# A nanobody against a bacterial putative pterin-4-alpha-carbinolamine dehydratase

The binder covers a patch of beta strands on this bacterial putative pterin-4-alpha-carbinolamine dehydratase, along with the adjoining loops and parts of the flanking helices. Every structure here, and every gain, loss or tie in binding, is computed rather than measured.

Target: MTIQPASDQHLQAFLNSHPHWTVHNQKLHGQWVFENFVQAFAFMTAVALTAEAANHHPDWSNQYQRVTIDLTTHEAGGITQRDFELAEQIDRIVDHFQQGK

Starting nanobody: QVQLQESGGGLVQPGGSLRLSCAASGFTLSDMPLRWYRQAPGEEREFVAFIDWDGEIINYADSVKGRFTISRDNGKNTLYLQMNSLKPEDTAVYFCVAQERVGPLSWGQGTQVTVSS

Folding the sequences together gives this model.
Amino acid sequence: MTIQPASDQHLQAFLNSHPHWTVHNQKLHGQWVFENFVQAFAFMTAVALTAEAANHHPDWSNQYQRVTIDLTTHEAGGITQRDFELAEQIDRIVDHFQQGK
Amino acid sequence: QVQLQESGGGLVQPGGSLRLSCAASGFTLSDMPLRWYRQAPGEEREFVAFIDWDGEIINYADSVKGRFTISRDNGKNTLYLQMNSLKPEDTAVYFCVAQERVGPLSWGQGTQVTVSS
Repeated sequence: MTIQPASDQHLQAFLNSHPHWTVHNQKLHGQWVFENFVQAFAFMTAVALTAEAANHHPDWSNQYQRVTIDLTTHEAGGITQRDFELAEQIDRIVDHFQQGK
Repeated sequence: QVQLQESGGGLVQPGGSLRLSCAASGFTLSDMPLRWYRQAPGEEREFVAFIDWDGEIINYADSVKGRFTISRDNGKNTLYLQMNSLKPEDTAVYFCVAQERVGPLSWGQGTQVTVSS
């Protein structure tokens, strides 16, 4: 089955229920500010392990305690279900850090 | 504790305009991504608009593109939504949403917008 970009309706539904994410340049875009660099790096490490297990990797950057993540499926030319799934996993990782871990 | 207060809602005719404001107390908005969501009776909350902390990244739901403008004034600690060419479909309670650091999102109480003849 060929991976297809999400419809506008599916994308809108995702944004409705996942308010940490937005769309920028045809990528899912999220940004988080952590208490310090150590927590930002720990978050990135957890995301990296999850991304490798899913064989789907973010386009991301880090400046001090800020982490910016962009998700897209390059071979599909846009945002796909693979991006939604990784974004949901990232949300769960973020929730873990919100609880003080 | 973060508190968000929306204002500027009301009754307006189709084709009319409103400007919503959202003021924060207990914290400063300047380092936060900000959002507007809306909810019509009996429906799920719907994404409307997004603006990043410095205004460089802005996104709109397709249904409002070209009609609504999100903006922020960090000097006044306030988020705005300018709504033009209003349609009955825009009738909803409008919420501002702020994301302080890694933590729960902060939602305002909402302001009612009603577009009707």

Numbering runs sequentially along each chain, with no antibody scheme. Each variant is built on the best design so far, called the reference, and its edits are dropped unless it takes over that role.

## CDR2 and CDR3 along the target's strands

I57→K in CDR2 with G103→E in CDR3 likely makes the nanobody a much looser binder than the reference. Originally I57 rests on target H24 and H29, and the G103 backbone hydrogen-bonds to target Q98. The variant has no reliable docked position, so either new charge could be responsible.

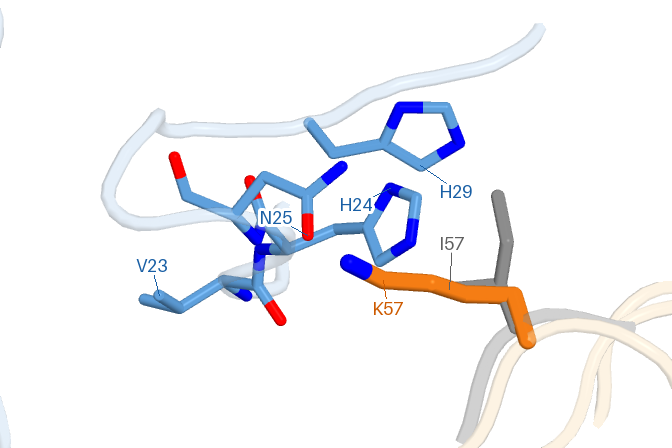
I57→K near target H24 and H29, overlaid on the earlier pose, with the old side chain gray, the new one orange and the target blue. Throughout, dashed lines are the polar contacts of just the one model drawn; some don't hold up in repeat predictions, and the text doesn't count them.

The predicted consequence of V102→I in CDR3 is preserved binding. Both residues make a backbone-to-backbone hydrogen bond with target V33 and touch F34. Isoleucine also reaches target V94 and Q98, to no evident benefit.

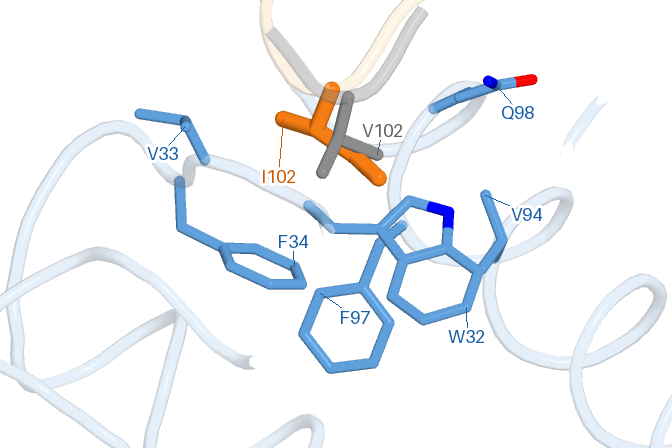
V102→I among target V33, F34, V94 and Q98.

In the model, Q99→I with R101→E renders the binder far less sticky. At binder position 99, nonpolar contact replaces a hydrogen bond to target H20. Glutamate keeps neither R101's contact with target V33 nor its bond to the F34 backbone. Binder V102 also loses its backbone pairing, suggesting that the two edits unsettle CDR3.

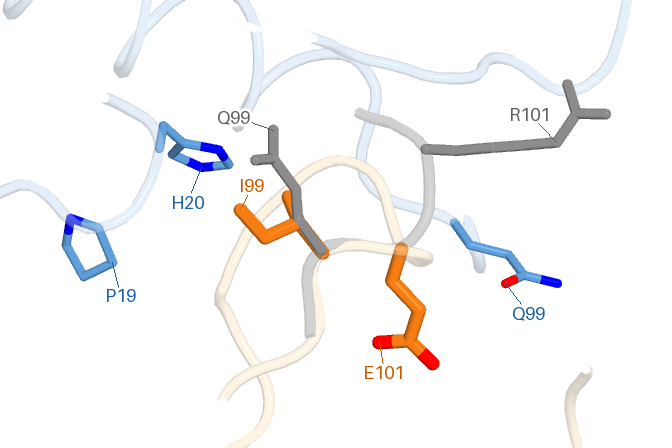
Q99→I and R101→E with target P19, H20 and Q99, the old binder overlaid on the new pose.

## CDR2 over target T22

N59→L likely leaves the binder much looser. Asparagine hydrogen-bonds to target T22 and touches V23, whereas leucine only leans on T22 and H24. New contacts form elsewhere, but framework F47 loses its backbone bond to target Q12. The small polar side chain may help hold the binder in register.

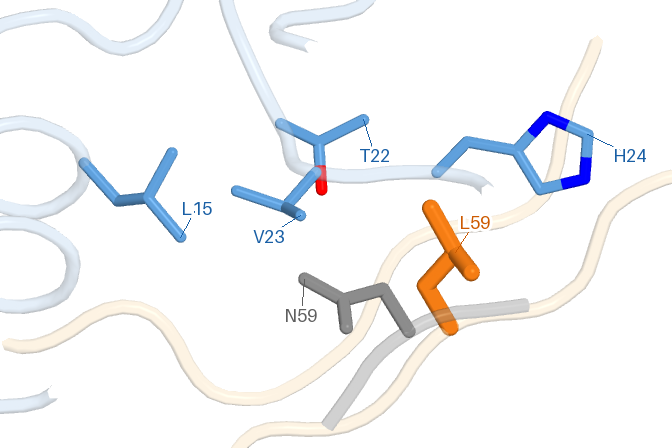
N59→L beside target T22, V23 and H24.

For F50→L, the computed result is sharply weakened binding. Both side chains touch target T22, and binder F47 again loses its bond to target Q12. The broad ring may support this part of the interface better than leucine, though the local contacts don't explain so large a loss.

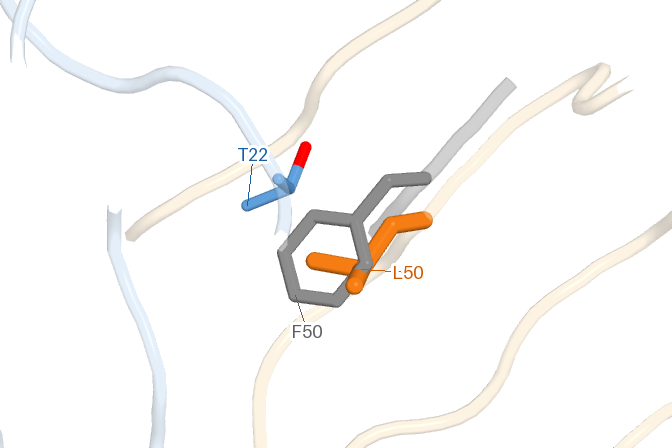
F50→L against target T22.

## CDR1 and CDR3 around the target's loops

V102→A is predicted to make the binder stickier, and it becomes the reference. Alanine gives up contact with target F34 but keeps the backbone bond to V33. Elsewhere, binder D31 gains a salt bridge to target R66, while binder P33 and D52 engage target Q31. In this background, the smaller residue may let the other loops settle closer.

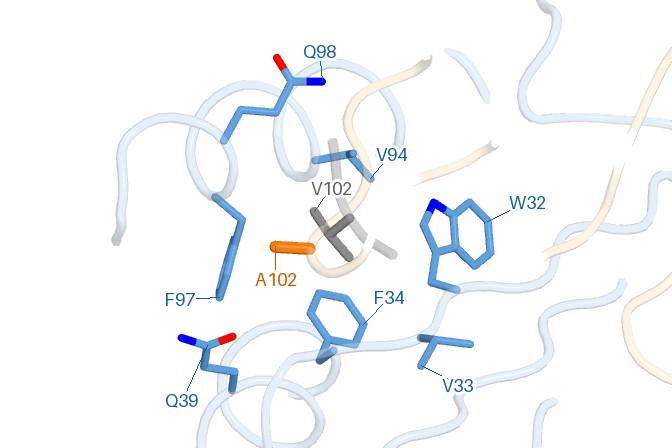
V102→A near target V33, F34 and F97.

R35→A in CDR1 with F50→I in CDR2 likely gives a far looser binder. Arginine hydrogen-bonds to the backbone of target P19 and H20, which an alanine side chain cannot do, and the ring over target T22 goes too. No dependable pose emerges, and the two losses can't be separated.

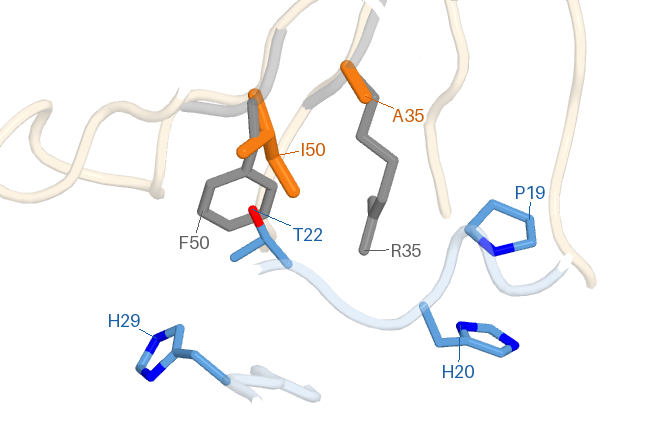
R35→A and F50→I near target P19, H20 and T22, overlaid on the earlier pose.

The expected consequence of E56→D in CDR2 with P104→R in CDR3 is greatly weakened binding. In the reference, E56 has no lasting target contact and P104 lies against target Q98. The variant's placement is too uncertain to show what either replacement does.

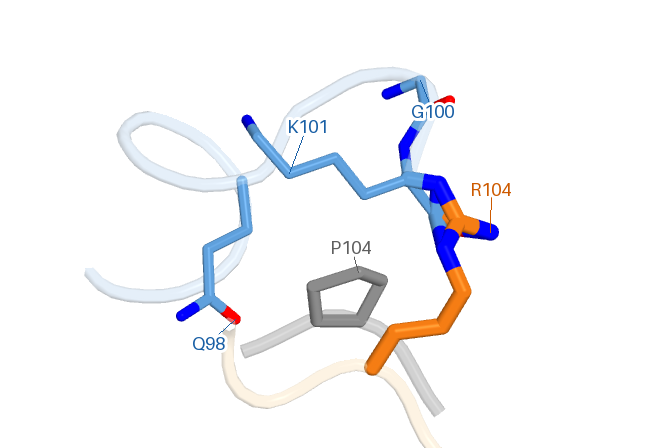
P104→R near target Q98, G100 and K101.

P104→R alone renders the modelled binder much less sticky. Arginine keeps the contact with target Q98 and adds a bond to the target K101 backbone. However, binder D31 loses its salt bridge, P33 leaves target Q31, and F47 leaves target L15. The local gain appears to come with a costly shift of the whole binder.

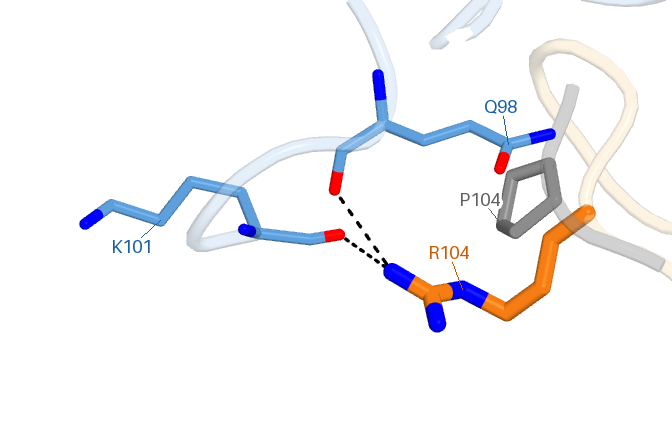
P104→R beside target Q98 and K101.

D31→N in CDR1 likely makes the binder neither tighter nor looser. The salt bridge to target R66 becomes a neutral hydrogen bond, and binder R101 slips off target V33 and F34. The negative charge seems dispensable here.

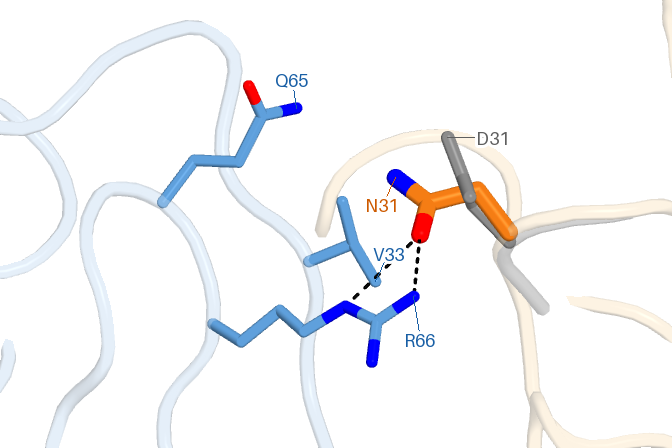
D31→N facing target R66.

Combining D31→N and P104→R strengthens predicted binding, and both edits enter the reference. Binder N31 hydrogen-bonds to target R66 in place of the salt bridge, and R104 touches target Q98 as proline does. Binder A102 gains contact with target F97 and a backbone bond to Q98. Neither edit helps alone, so the gain belongs to the pair, perhaps because the neutral bond tolerates a repositioned CDR3.

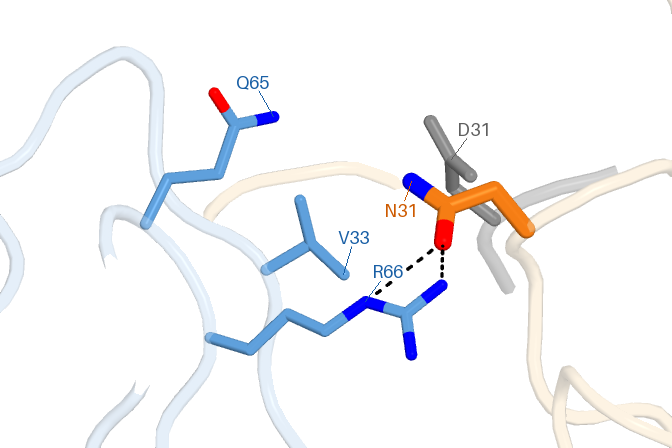
D31→N with target V33, Q65 and R66.

## The target's Q31–V33 strand and Q98 helix

W53→R with I57→S, both in CDR2, is computed to make the binder far less sticky. Tryptophan covers target Q31, V33 and R66. Arginine bonds to Q31 but puts a positive charge beside R66, while serine keeps only isoleucine's contact with target H24, losing H29. Binder N31 and D52 lose their hydrogen bonds too. Repulsion and reduced packing may both contribute.

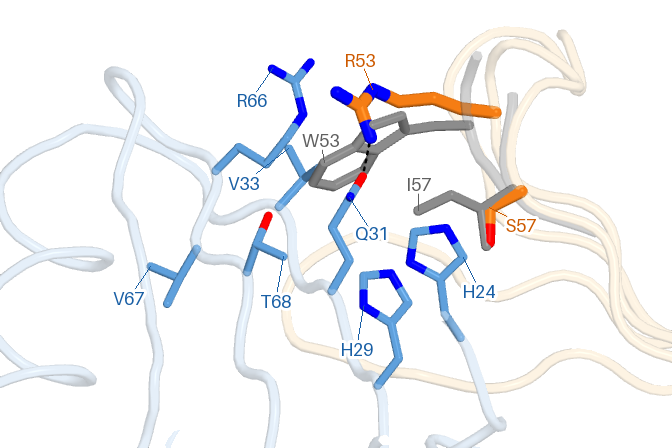
W53→R and I57→S with target H24, H29, Q31 and R66.

R101→Q with G103→S likely yields a looser binder. Glutamine settles on target F34 and E35, which arginine only grazes. Serine keeps glycine's backbone bond to target H20 and adds a bond to D95, but loses the one to Q98. Binder A102 also loses its Q98 bond and F97 contact, so the added contacts may come at the expense of the loop's fit.

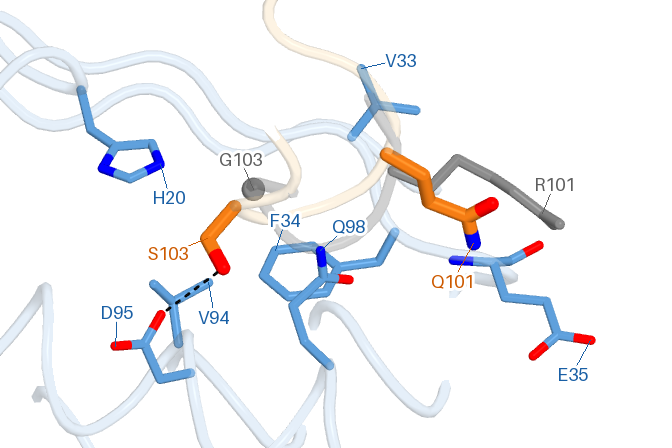
R101→Q and G103→S among target H20, F34, E35, D95 and Q98.

The modelled consequence of R101→L with A102→V is strengthened binding, and this variant becomes the reference. Leucine rests on target V33, a natural nonpolar partner that arginine hardly reaches. Valine keeps both backbone bonds and extends alanine's contacts with target F34 and F97 to E35 and Q98. Binder W53 gains two hydrogen bonds to target Q31. Since alanine wins in the earlier background, the best size at binder position 102 probably depends on its neighbours.

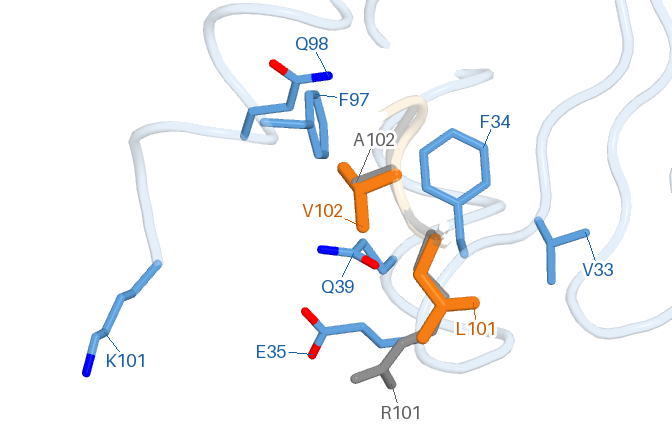
R101→L and A102→V near target V33, F34, E35, F97 and Q98.

V102→L is expected to render the binder much less sticky. The backbone bonds survive, but leucine touches only target F34, dropping E35, F97 and Q98. Binder W53 loses both bonds to target Q31. The similarly sized isoleucine is tolerated in the starting design, so leucine's branching, farther from the backbone, may be the trouble.

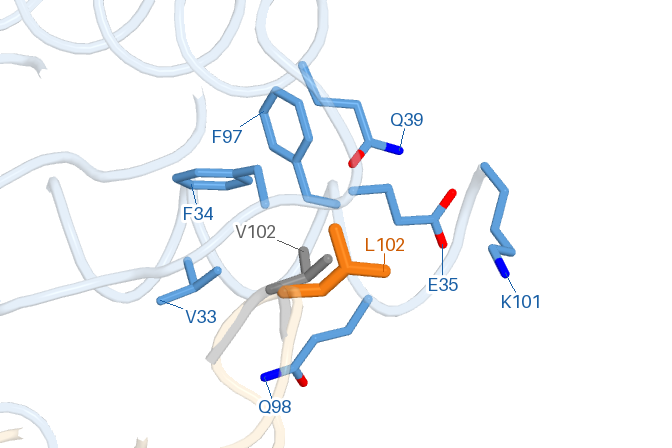
V102→L among target F34, E35, F97 and Q98.

W53→Q with D54→Y likely loosens binding relative to the reference. Glutamine retains a hydrogen bond to target Q31 but none of tryptophan's packing across Q31, W32, V33 and R66. Tyrosine merely brushes target R66, where aspartate forms a salt bridge. Either loss could matter.

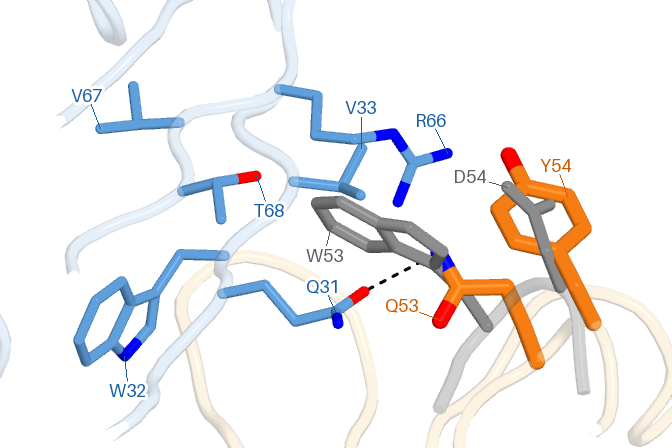
W53→Q and D54→Y with target Q31, W32, V33 and R66.

For W53→H alone, the prediction is weakened binding. Histidine bonds to target Q31 and touches R66, but loses W32 and V33. As in both other variants replacing W53, binder N31 lets go of target R66 and binder D52 of target Q31. The large indole therefore seems to support its neighbours as well as cover the strand.

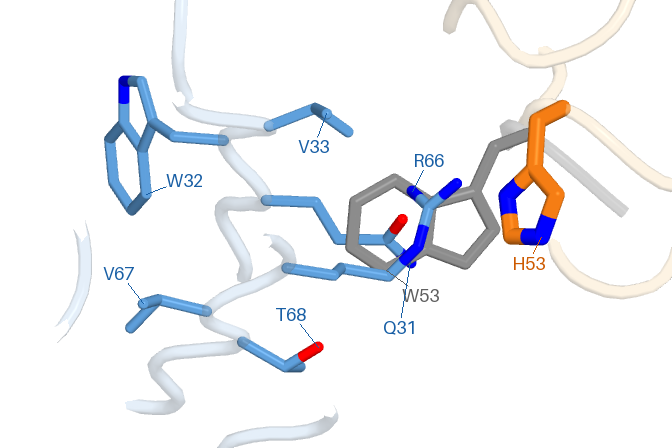
W53→H over target Q31, W32, V33 and R66.

In the model, Q99→M with R104→P makes the binder less sticky. Methionine touches target H20 and W32 but lacks glutamine's bond to the target Q31 backbone. Proline gives up arginine's bond and packing at target Q98, and binder V102 loses its Q98 bond and F97 contact. Both edits remove polar links, and their shares of the loss are unresolved.

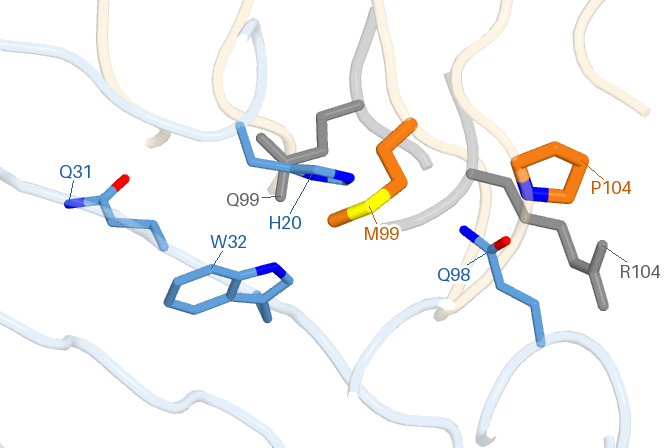
Q99→M and R104→P near target H20, Q31, W32 and Q98.

## The whole interface

The best design overall carries D31→N, R101→L and P104→R, with position 102 back at valine. Its interface is modelled with confidence, and its predicted binding is far stronger than the starting nanobody's.

Final nanobody: QVQLQESGGGLVQPGGSLRLSCAASGFTLSNMPLRWYRQAPGEEREFVAFIDWDGEIINYADSVKGRFTISRDNGKNTLYLQMNSLKPEDTAVYFCVAQELVGRLSWGQGTQVTVSS

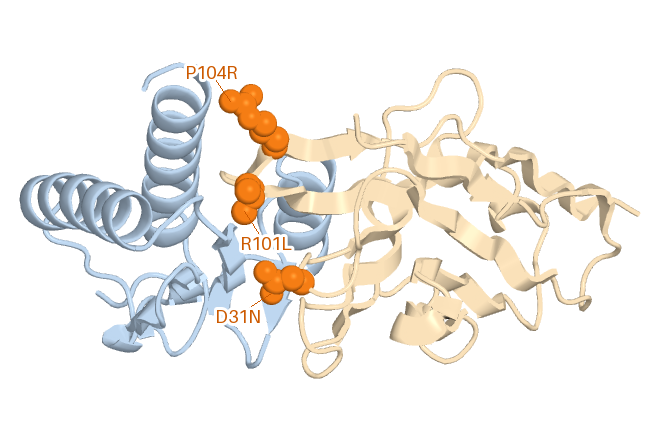
The final complex, with the target pale blue, the binder pale orange and side chains that differ from the start as orange spheres.

The predictions favor a large aromatic at binder position 53, spanning target Q31 to V33. Around it sit polar partners: binder D52 for target Q31, and binder N31 and D54 for target R66. Over target T22, they favor keeping the binder's F50 ring and N59 amide. Binder R35 bonds to the target's P19–H20 backbone and I57 covers target H24 and H29, though neither is tested alone. Framework Y37 and F47 hold the target helix around L15 and are never edited.

In CDR3, the favored arrangement is polar Q99, nonpolar L101 on target V33, a compact residue at 102 whose backbone pairs with that same V33, and glycine at 103. Binder R104 against target Q98 is favored only in company with binder N31.

The predictions argue against leucine at binder positions 50, 59 or 102, and against replacing W53. More tentatively, they disfavor acidic residues at binder positions 101 or 103 and a positive charge beside target R66. Extra contacts are no guarantee of a computed gain, especially when existing backbone hydrogen bonds are lost along the way.